# Nanobody design review: HesB

The target is the Fe-S cluster assembly protein HesB from Actinomadura.

Target sequence: MLTLTDDAVTAISAMIAKPELPPRSGLRIAPREDDPESFFLILTSDPAPDDHVIDENGARIFLEPRAAKALADKSLHVRADGGGAIAFTLT

Starting nanobody, numbered sequentially: QVQLVESGGGLVQAGDSLRLSCAASGRTDSILVMGWFRQAPGKERERVASIFLSSGYTDYADSVKGRFTISRDNAKRTLYLQMNTLKPEDTAVYYCAALDSRLRSYWGQGTQVTVSS

Here is the predicted structure of the unmutated complex.
């Protein structure tokens, strides 16, 4: 299964705990339609019914089934860009 | 760095409609989600509606589903809440809120909505 680094868990849980977000919000990961080897990440509260769910200490990830399979040996990382904005990477 | 100013509140009768506006100014290009909250006297503030800016996806509290619609005009940097079939229990101060990519929250001053029976 996709693993989350401790920093990713901290960042995602802090983000989705914000009151501006609906209570079942999470980070959705899905393959791009034009390049299934690439993935996009989007904040949402509307996962597809067959998405796989990872909930680790309040960090909620929705994995589209093809993404769940393709990323099974990967880790989700987080970093801040030069302006302090949160960015995620898969390695 | 983001300022939010609500308008459009007022006194209306049960069953009426009202549209709230929230003008956003400042560095709005990094906002992830905007929403409407409300607080009645003696009650906790509650989320009413949210809109995710990248996808356009909207989410509503159960108490307002089917009656309220959140929408946004990107060109005018304005968030709207269309409130139909208003009930006395919708009486509250309504706040516009935004969350940016640094997880900073921004809140407006609020606008009063009063629904008489």
């Amino acid at each position: 299964m996709l693993t989350l680094t401790d920093d990713a868990v901290t960042a995602i849980s802090a983000m989705i705990a914000k009151p501006e977000l609906p209570p079942r919000s999470g980070l959705r990961i899905a393959p791009r339609e034009d390049d299934p080897e690439s993935f996009f990440l989007i904040l949402t509260s509307d996962p597809a019914p067959d998405d796989h769910v990872i909930d680790e200490n309040g960090a909620r990830i929705f994995l589209e089934p093809r993404a769940a399979k393709a990323l099974a040996d990967k880790s989700l990382h987080v970093r801040a860009d030069g302006g302090g904005a949160i960015a995620f990477t898969l390695t | 760095q983001v300022q939010l100013v609500e308008s459009g509140g007022g006194l209306v009768q049960a069953g009426d409609s009202l549209r709230l506006s929230c003008a956003a100014s400042g560095r709005t290009d990094s906002i992830l989600v905007m929403g409407w909250f409300r607080q009645a006297p003696g009650k906790e503030r509650e989320r009413v509606a949210s809109i995710f800016l990248s996808s356009g996806y909207t989410d509503y509290a159960d108490s307002v589903k089917g009656r309220f619609t959140i929408s946004r005009d990107n060109a005018k940097r304005t968030l709207y809440l269309q409130m139909n079939t208003l009930k006395p229990e919708d009486t509250a101060v309504y706040y516009c809120a935004a969350l940016d990519s640094r997880l900073r929250s921004y809140w407006g001053q609020g606008t009063q909505v009063t629904v008489s029976s």

All structures and binding outcomes here are computed predictions, with no measurements behind them.

## The target's helix and neighboring loops

Trial 1, L103P in CDR3, is expected to hurt greatly. L103 packs against the target's A14, M15 and I86, with a backbone hydrogen bond to K18. The variant has no reliable docking, plausibly because proline shortens the hydrophobic reach and constrains the backbone. The starting design remains the current lead.

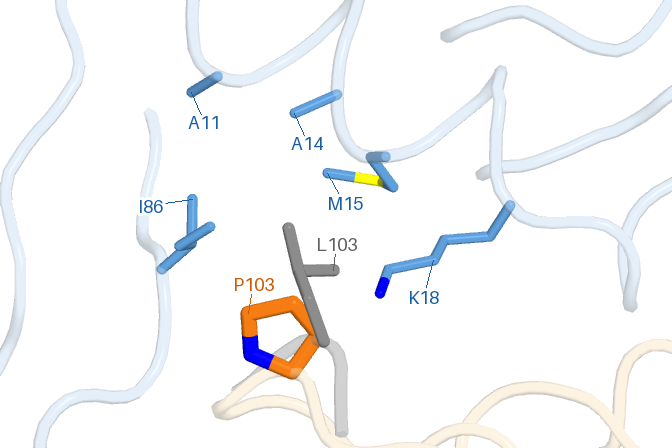
L103P is overlaid on the earlier pose near target A14, M15, K18 and I86, with the old side chain gray, the new one orange and target residues blue. In every panel, a dashed line is a polar contact in that particular model; the text follows the consensus of the predictions, so the two can differ.

Trial 2 combines S50R+F52M+S101R, and the model finds binding much less likely. In CDR2, S50 hydrogen-bonds to the target's E20 backbone and F52 covers its L21, P22 and L43 to S45. In CDR3, S101 pairs backbones with target I86. The variant's placement is uncertain; arginine may crowd position 50, but no change can be singled out.

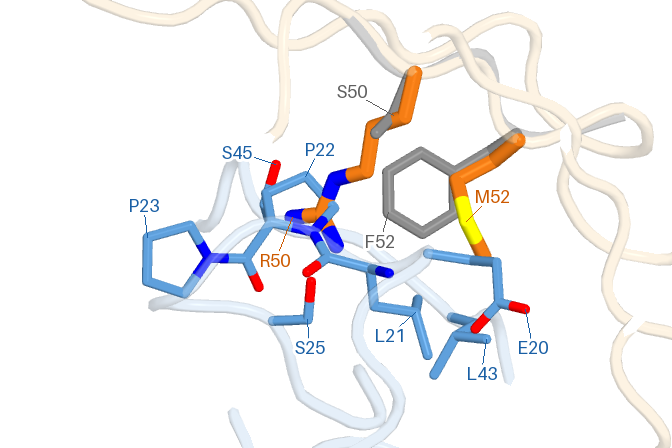
S50R and F52M are overlaid on the earlier pose beside target E20, L21, P22 and L43.

Trial 3, D59E in CDR2, is expected to hurt. D59 rests on the target's P22, whereas the glutamate variant finds no dependable pose. The charge is unchanged, so the extra length may be the difficulty.

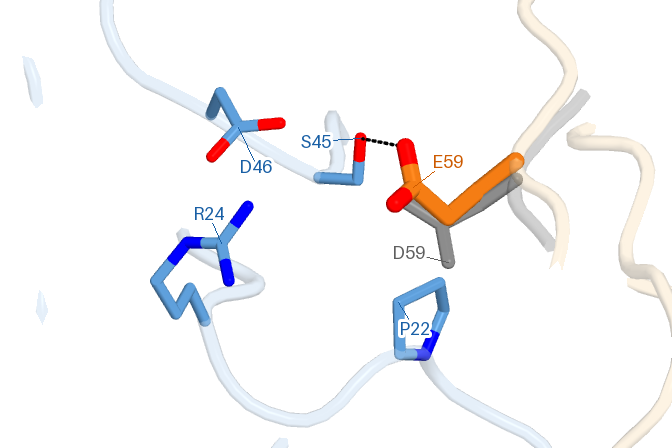
D59E is shown with target P22, R24, S45 and D46.

In trial 4, R102E leaves predicted binding about the same and is not carried forward. R102 in CDR3 hydrogen-bonds to the target's G83 backbone and lies against G84; glutamate only grazes G83. The binder's S101 also loses its bond to target I86, while its L99 gains packing on target L21. Arginine therefore seems dispensable here.

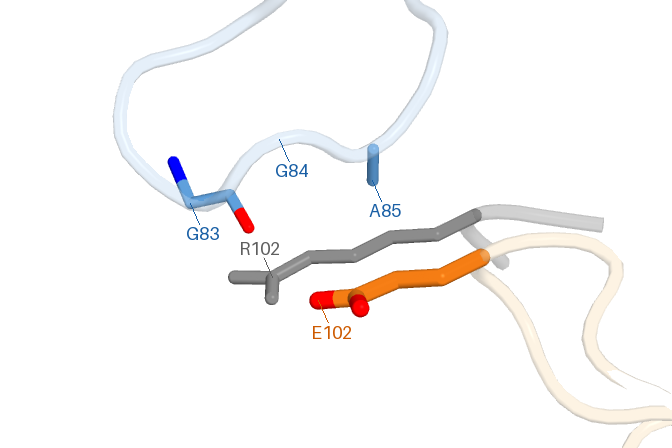
R102E is shown with target G83, G84 and A85.

With A98F, trial 5 is less likely to bind, by the model. A98 in CDR3 hardly reaches the target's E20, and the variant cannot be placed with confidence. Contacts explain little here, though a large ring might disturb the binder's own loop.

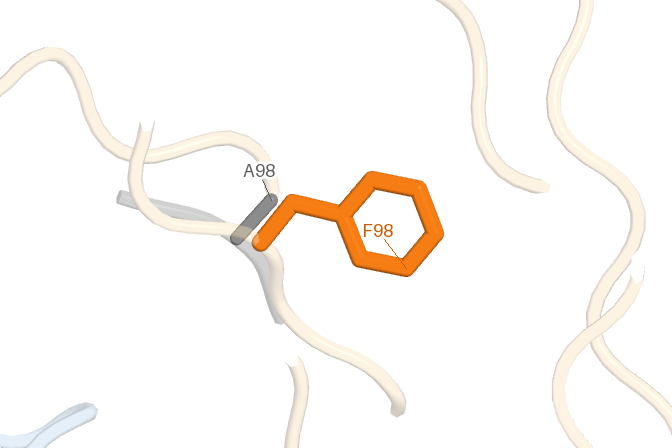
A98F is shown with no target residue close enough to draw.

## Around the target's E20, L21 and P22

Trial 6, F52L, is expected to help and becomes the current lead. Leucine keeps the packing on target P22, L43 and T44 but gives up L21 and S45, while the binder's S55 gains contact with target I42. A smaller hydrophobic side chain may let CDR2 settle more comfortably against this strand.

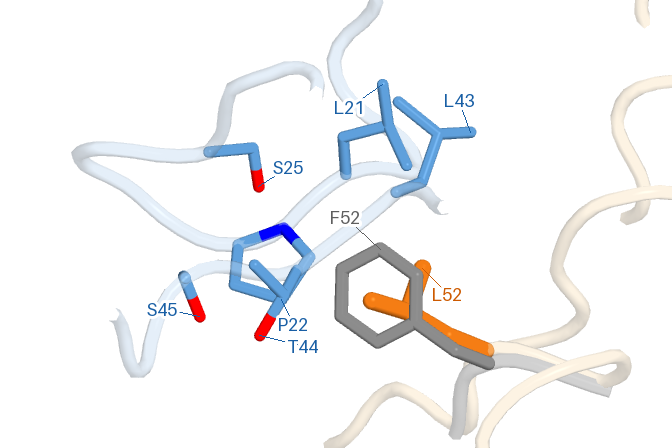
F52L is shown with target L21, P22, L43, T44 and S45.

V33H, in trial 7, makes the design far less likely to bind in the model. V33 in CDR1 packs against the target's E20 and L21, and with histidine no convincing complex emerges. A larger, polar ring probably fits poorly where a compact valine sits.

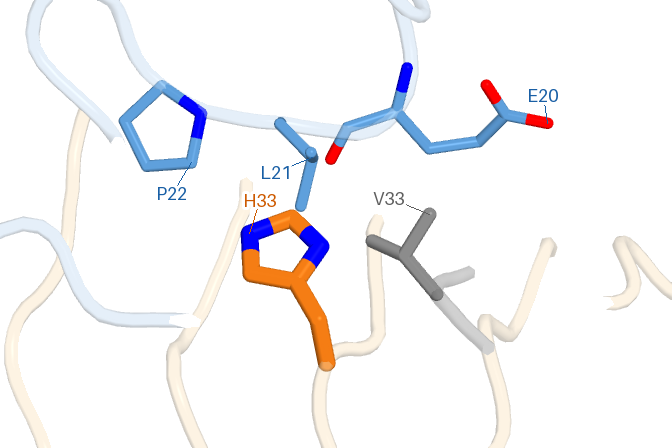
V33H is shown with target E20, L21 and P22.

Trial 8 makes the change S105Q, which is expected to hurt badly. S105 in CDR3 hydrogen-bonds to the target's E20. Glutamine can also donate hydrogen bonds, yet the variant has no settled pose, suggesting that serine's short reach matters.

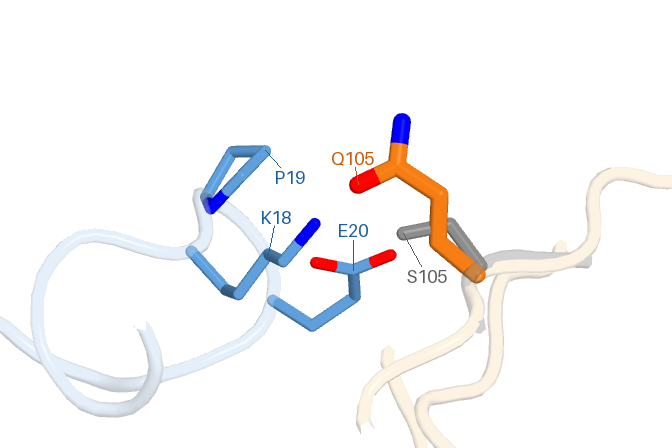
S105Q is overlaid on the earlier pose beside target K18, P19 and E20.

For trial 9, L52E+L103K+S105F, predicted binding falls sharply. The changes put charges in place of the leucines that cover target P22 and L43 on one side and M15 and I86 on the other, and remove the hydroxyl that bonds to E20. Any of these could account for the loss of a reliable pose.

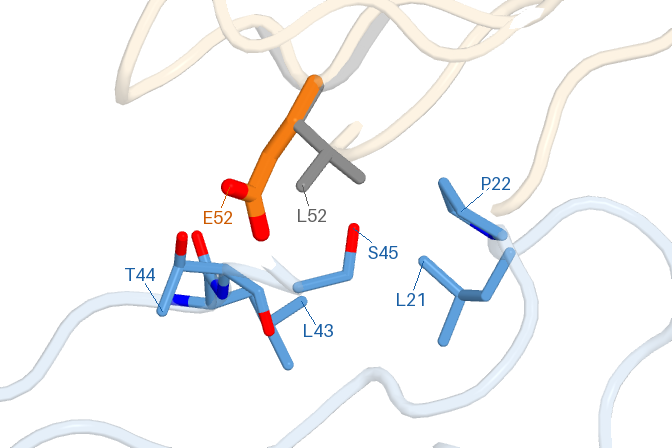
L52E is overlaid on the earlier pose near target L21, P22, L43 and T44.

Trial 10, D59S, is much less likely to bind, by the model. Serine replaces the aspartate lying on target P22, and the docking becomes uncertain. Since glutamate also fares worse, aspartate's particular size and charge may both matter, although this one packing contact does not show why.

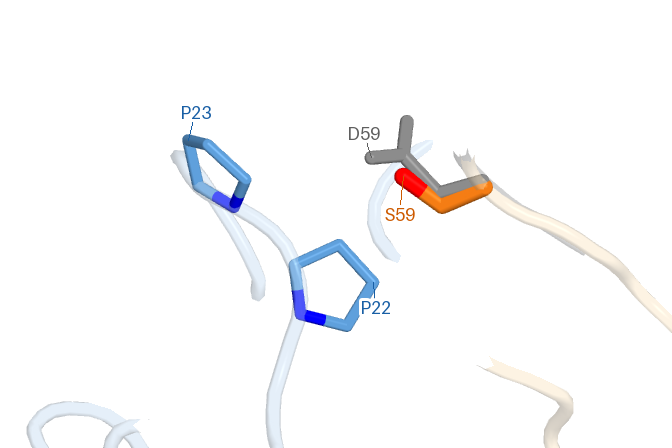
D59S is overlaid on the earlier pose beside target P22 and P23.

## The strand edge and the hydrophobic contacts

Y57E in trial 11 is expected to help greatly, and the variant takes over as the current lead. Y57 in CDR2 packs on the target's S45 and D46. Glutamate instead packs on T44 and hydrogen-bonds to T44, S45 and the S45 backbone. A carboxylate suits these hydroxyl and amide donors, which probably outweighs the binder's S55 losing its packing on target I42.

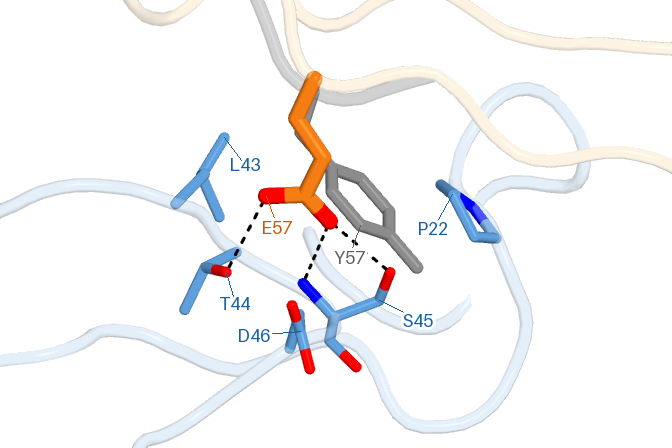
Y57E is shown with target T44, S45 and D46.

Trial 12 tests V33I, and binding becomes far less likely in the model. Isoleucine packs on the same target residues as valine, E20 and L21, so the contacts do not explain the drop. Together with V33H, it suggests little room for anything larger.

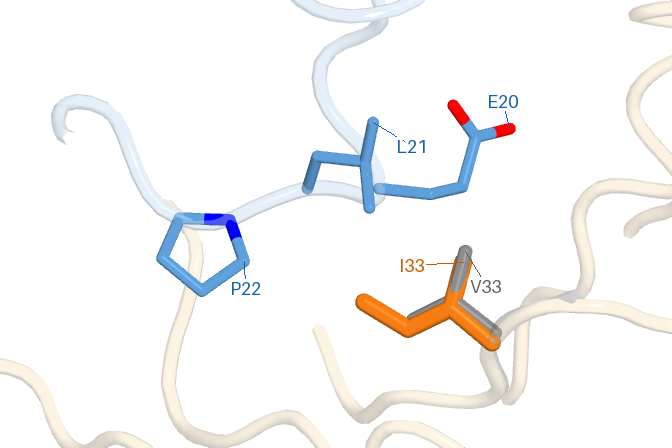
V33I is shown with target E20, L21 and P22.

In trial 13, L103F is expected to hurt severely. Phenylalanine keeps the target's M15 and the backbone bond to K18 but loses A14 and I86, and the binder's L52 comes off target T44. The site appears to need leucine's branched shape as well as its hydrophobicity.

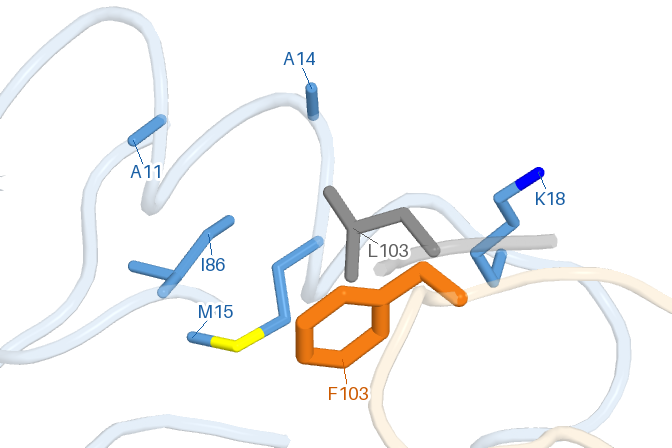
L103F is shown with target A14, M15, K18 and I86.

## CDR2 and CDR3 across the strands and loop

Trial 14, S55Q+S101R+R104E, is more likely to bind, by the model, and becomes the current lead. Q55 packs on the target's I42, which serine only brushed. R101 keeps the backbone bond to target I86 and adds packing on A85, while position 104 has no steady contact before or after. The binder's S54 also gains target I42, and contact with target L21 passes from L99 to L52. Longer side chains may extend the interface, but the credit cannot be divided among the changes.

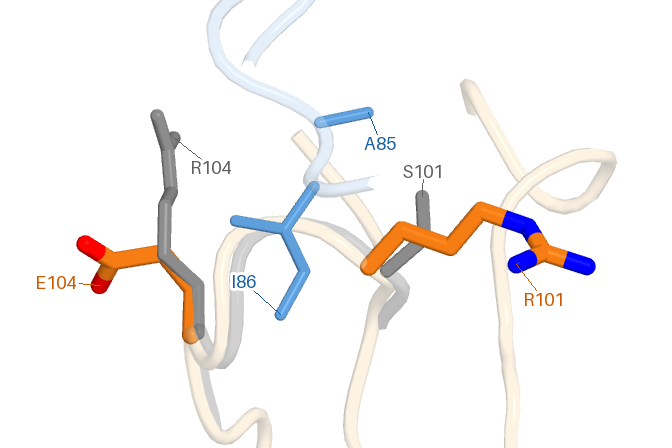
S101R and R104E are shown with target A85 and I86.

E57F+A98V+L99Y, in trial 15, is expected to hurt greatly. Phenylalanine cannot make E57's hydrogen bonds to the target's S45, valine enlarges position 98, and tyrosine replaces the leucine lying on target K18 and E20. No trustworthy pose results, and lost bonds and crowding are both possible causes.

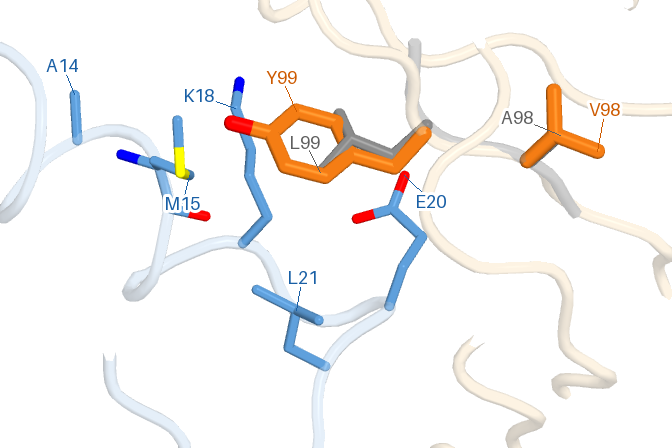
A98V and L99Y are shown with target M15, K18, E20 and L21.

Trial 16, V33F+S50P+L99Y, leaves the design far less likely to bind in the model, with no firm placement. All three positions touch the target's E20: two gain aromatic bulk, and proline removes the hydroxyl at 50. Crowding would fit the other results at 33, though it is not isolated here.

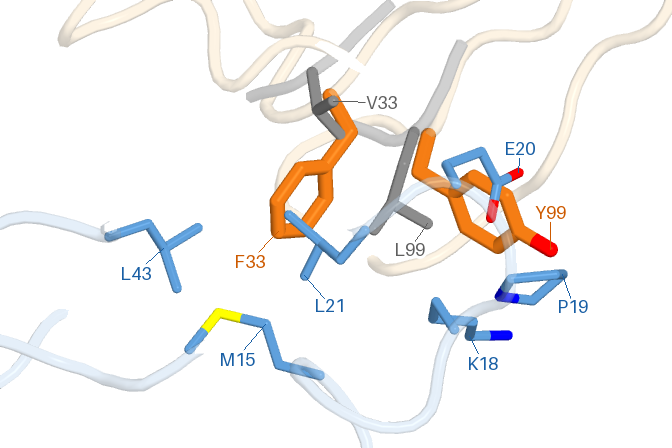
V33F and L99Y are overlaid on the earlier pose near target K18, E20 and L21.

Trial 17 brings together S54T+R102F+L103Y and is expected to hurt badly. T54 still touches the target's I42, and F102 adds A85 to the G84 contact. Y103 loses target A14 and I86, as phenylalanine did. The binder's R101 also loses target A85 and its bond to I86, and L32 leaves target L43, although L99 regains L21. The ring at 103 is a likely contributor, but the other changes may share the blame.

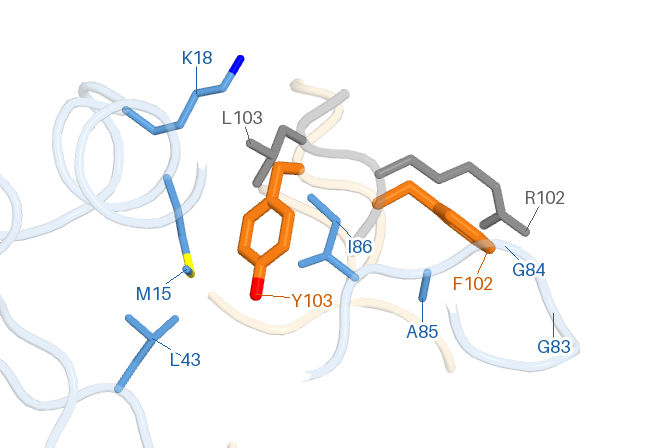
R102F and L103Y are shown with target M15, K18, G84, A85 and I86.

## The whole interface

The best design is that of trial 14, carrying F52L+S55Q+Y57E+S101R+R104E. By the model, it is far more likely to bind than the start, and its interface is predicted with confidence.

Final sequence: QVQLVESGGGLVQAGDSLRLSCAASGRTDSILVMGWFRQAPGKERERVASILLSQGETDYADSVKGRFTISRDNAKRTLYLQMNTLKPEDTAVYYCAALDRRLESYWGQGTQVTVSS

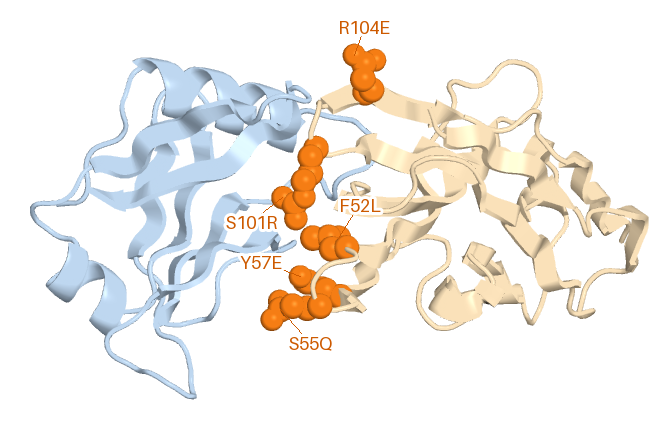
The final complex shows the target in pale blue and the binder in pale orange, with side chains that differ from the start as orange spheres.

The predictions favor a binder that closely surrounds the target's K18 to P22 loop. Compact V33 packs there alongside L99 and the framework's F37 and R47, while the short serines at 50 and 105 hydrogen-bond to target E20. Aspartate is preferred at binder position 59, despite lying near the like charge of target D46.

On either side, the model favors leucine: at 103 against target A14, M15 and I86, and at 52 against target L21, P22, L43 and T44. The polar edge at target T44 and S45 is best served by a hydrogen-bond acceptor, glutamate at 57. The binder's Q55 and R101 extend the packing to target I42 and A85, though they are supported only jointly with E104.

The predictions argue against proline or aromatic rings at 103, larger side chains at 33, 98 or 105, and either glutamate or serine at 59. Even a conservative substitution can be costly where the binder meets the target's loop.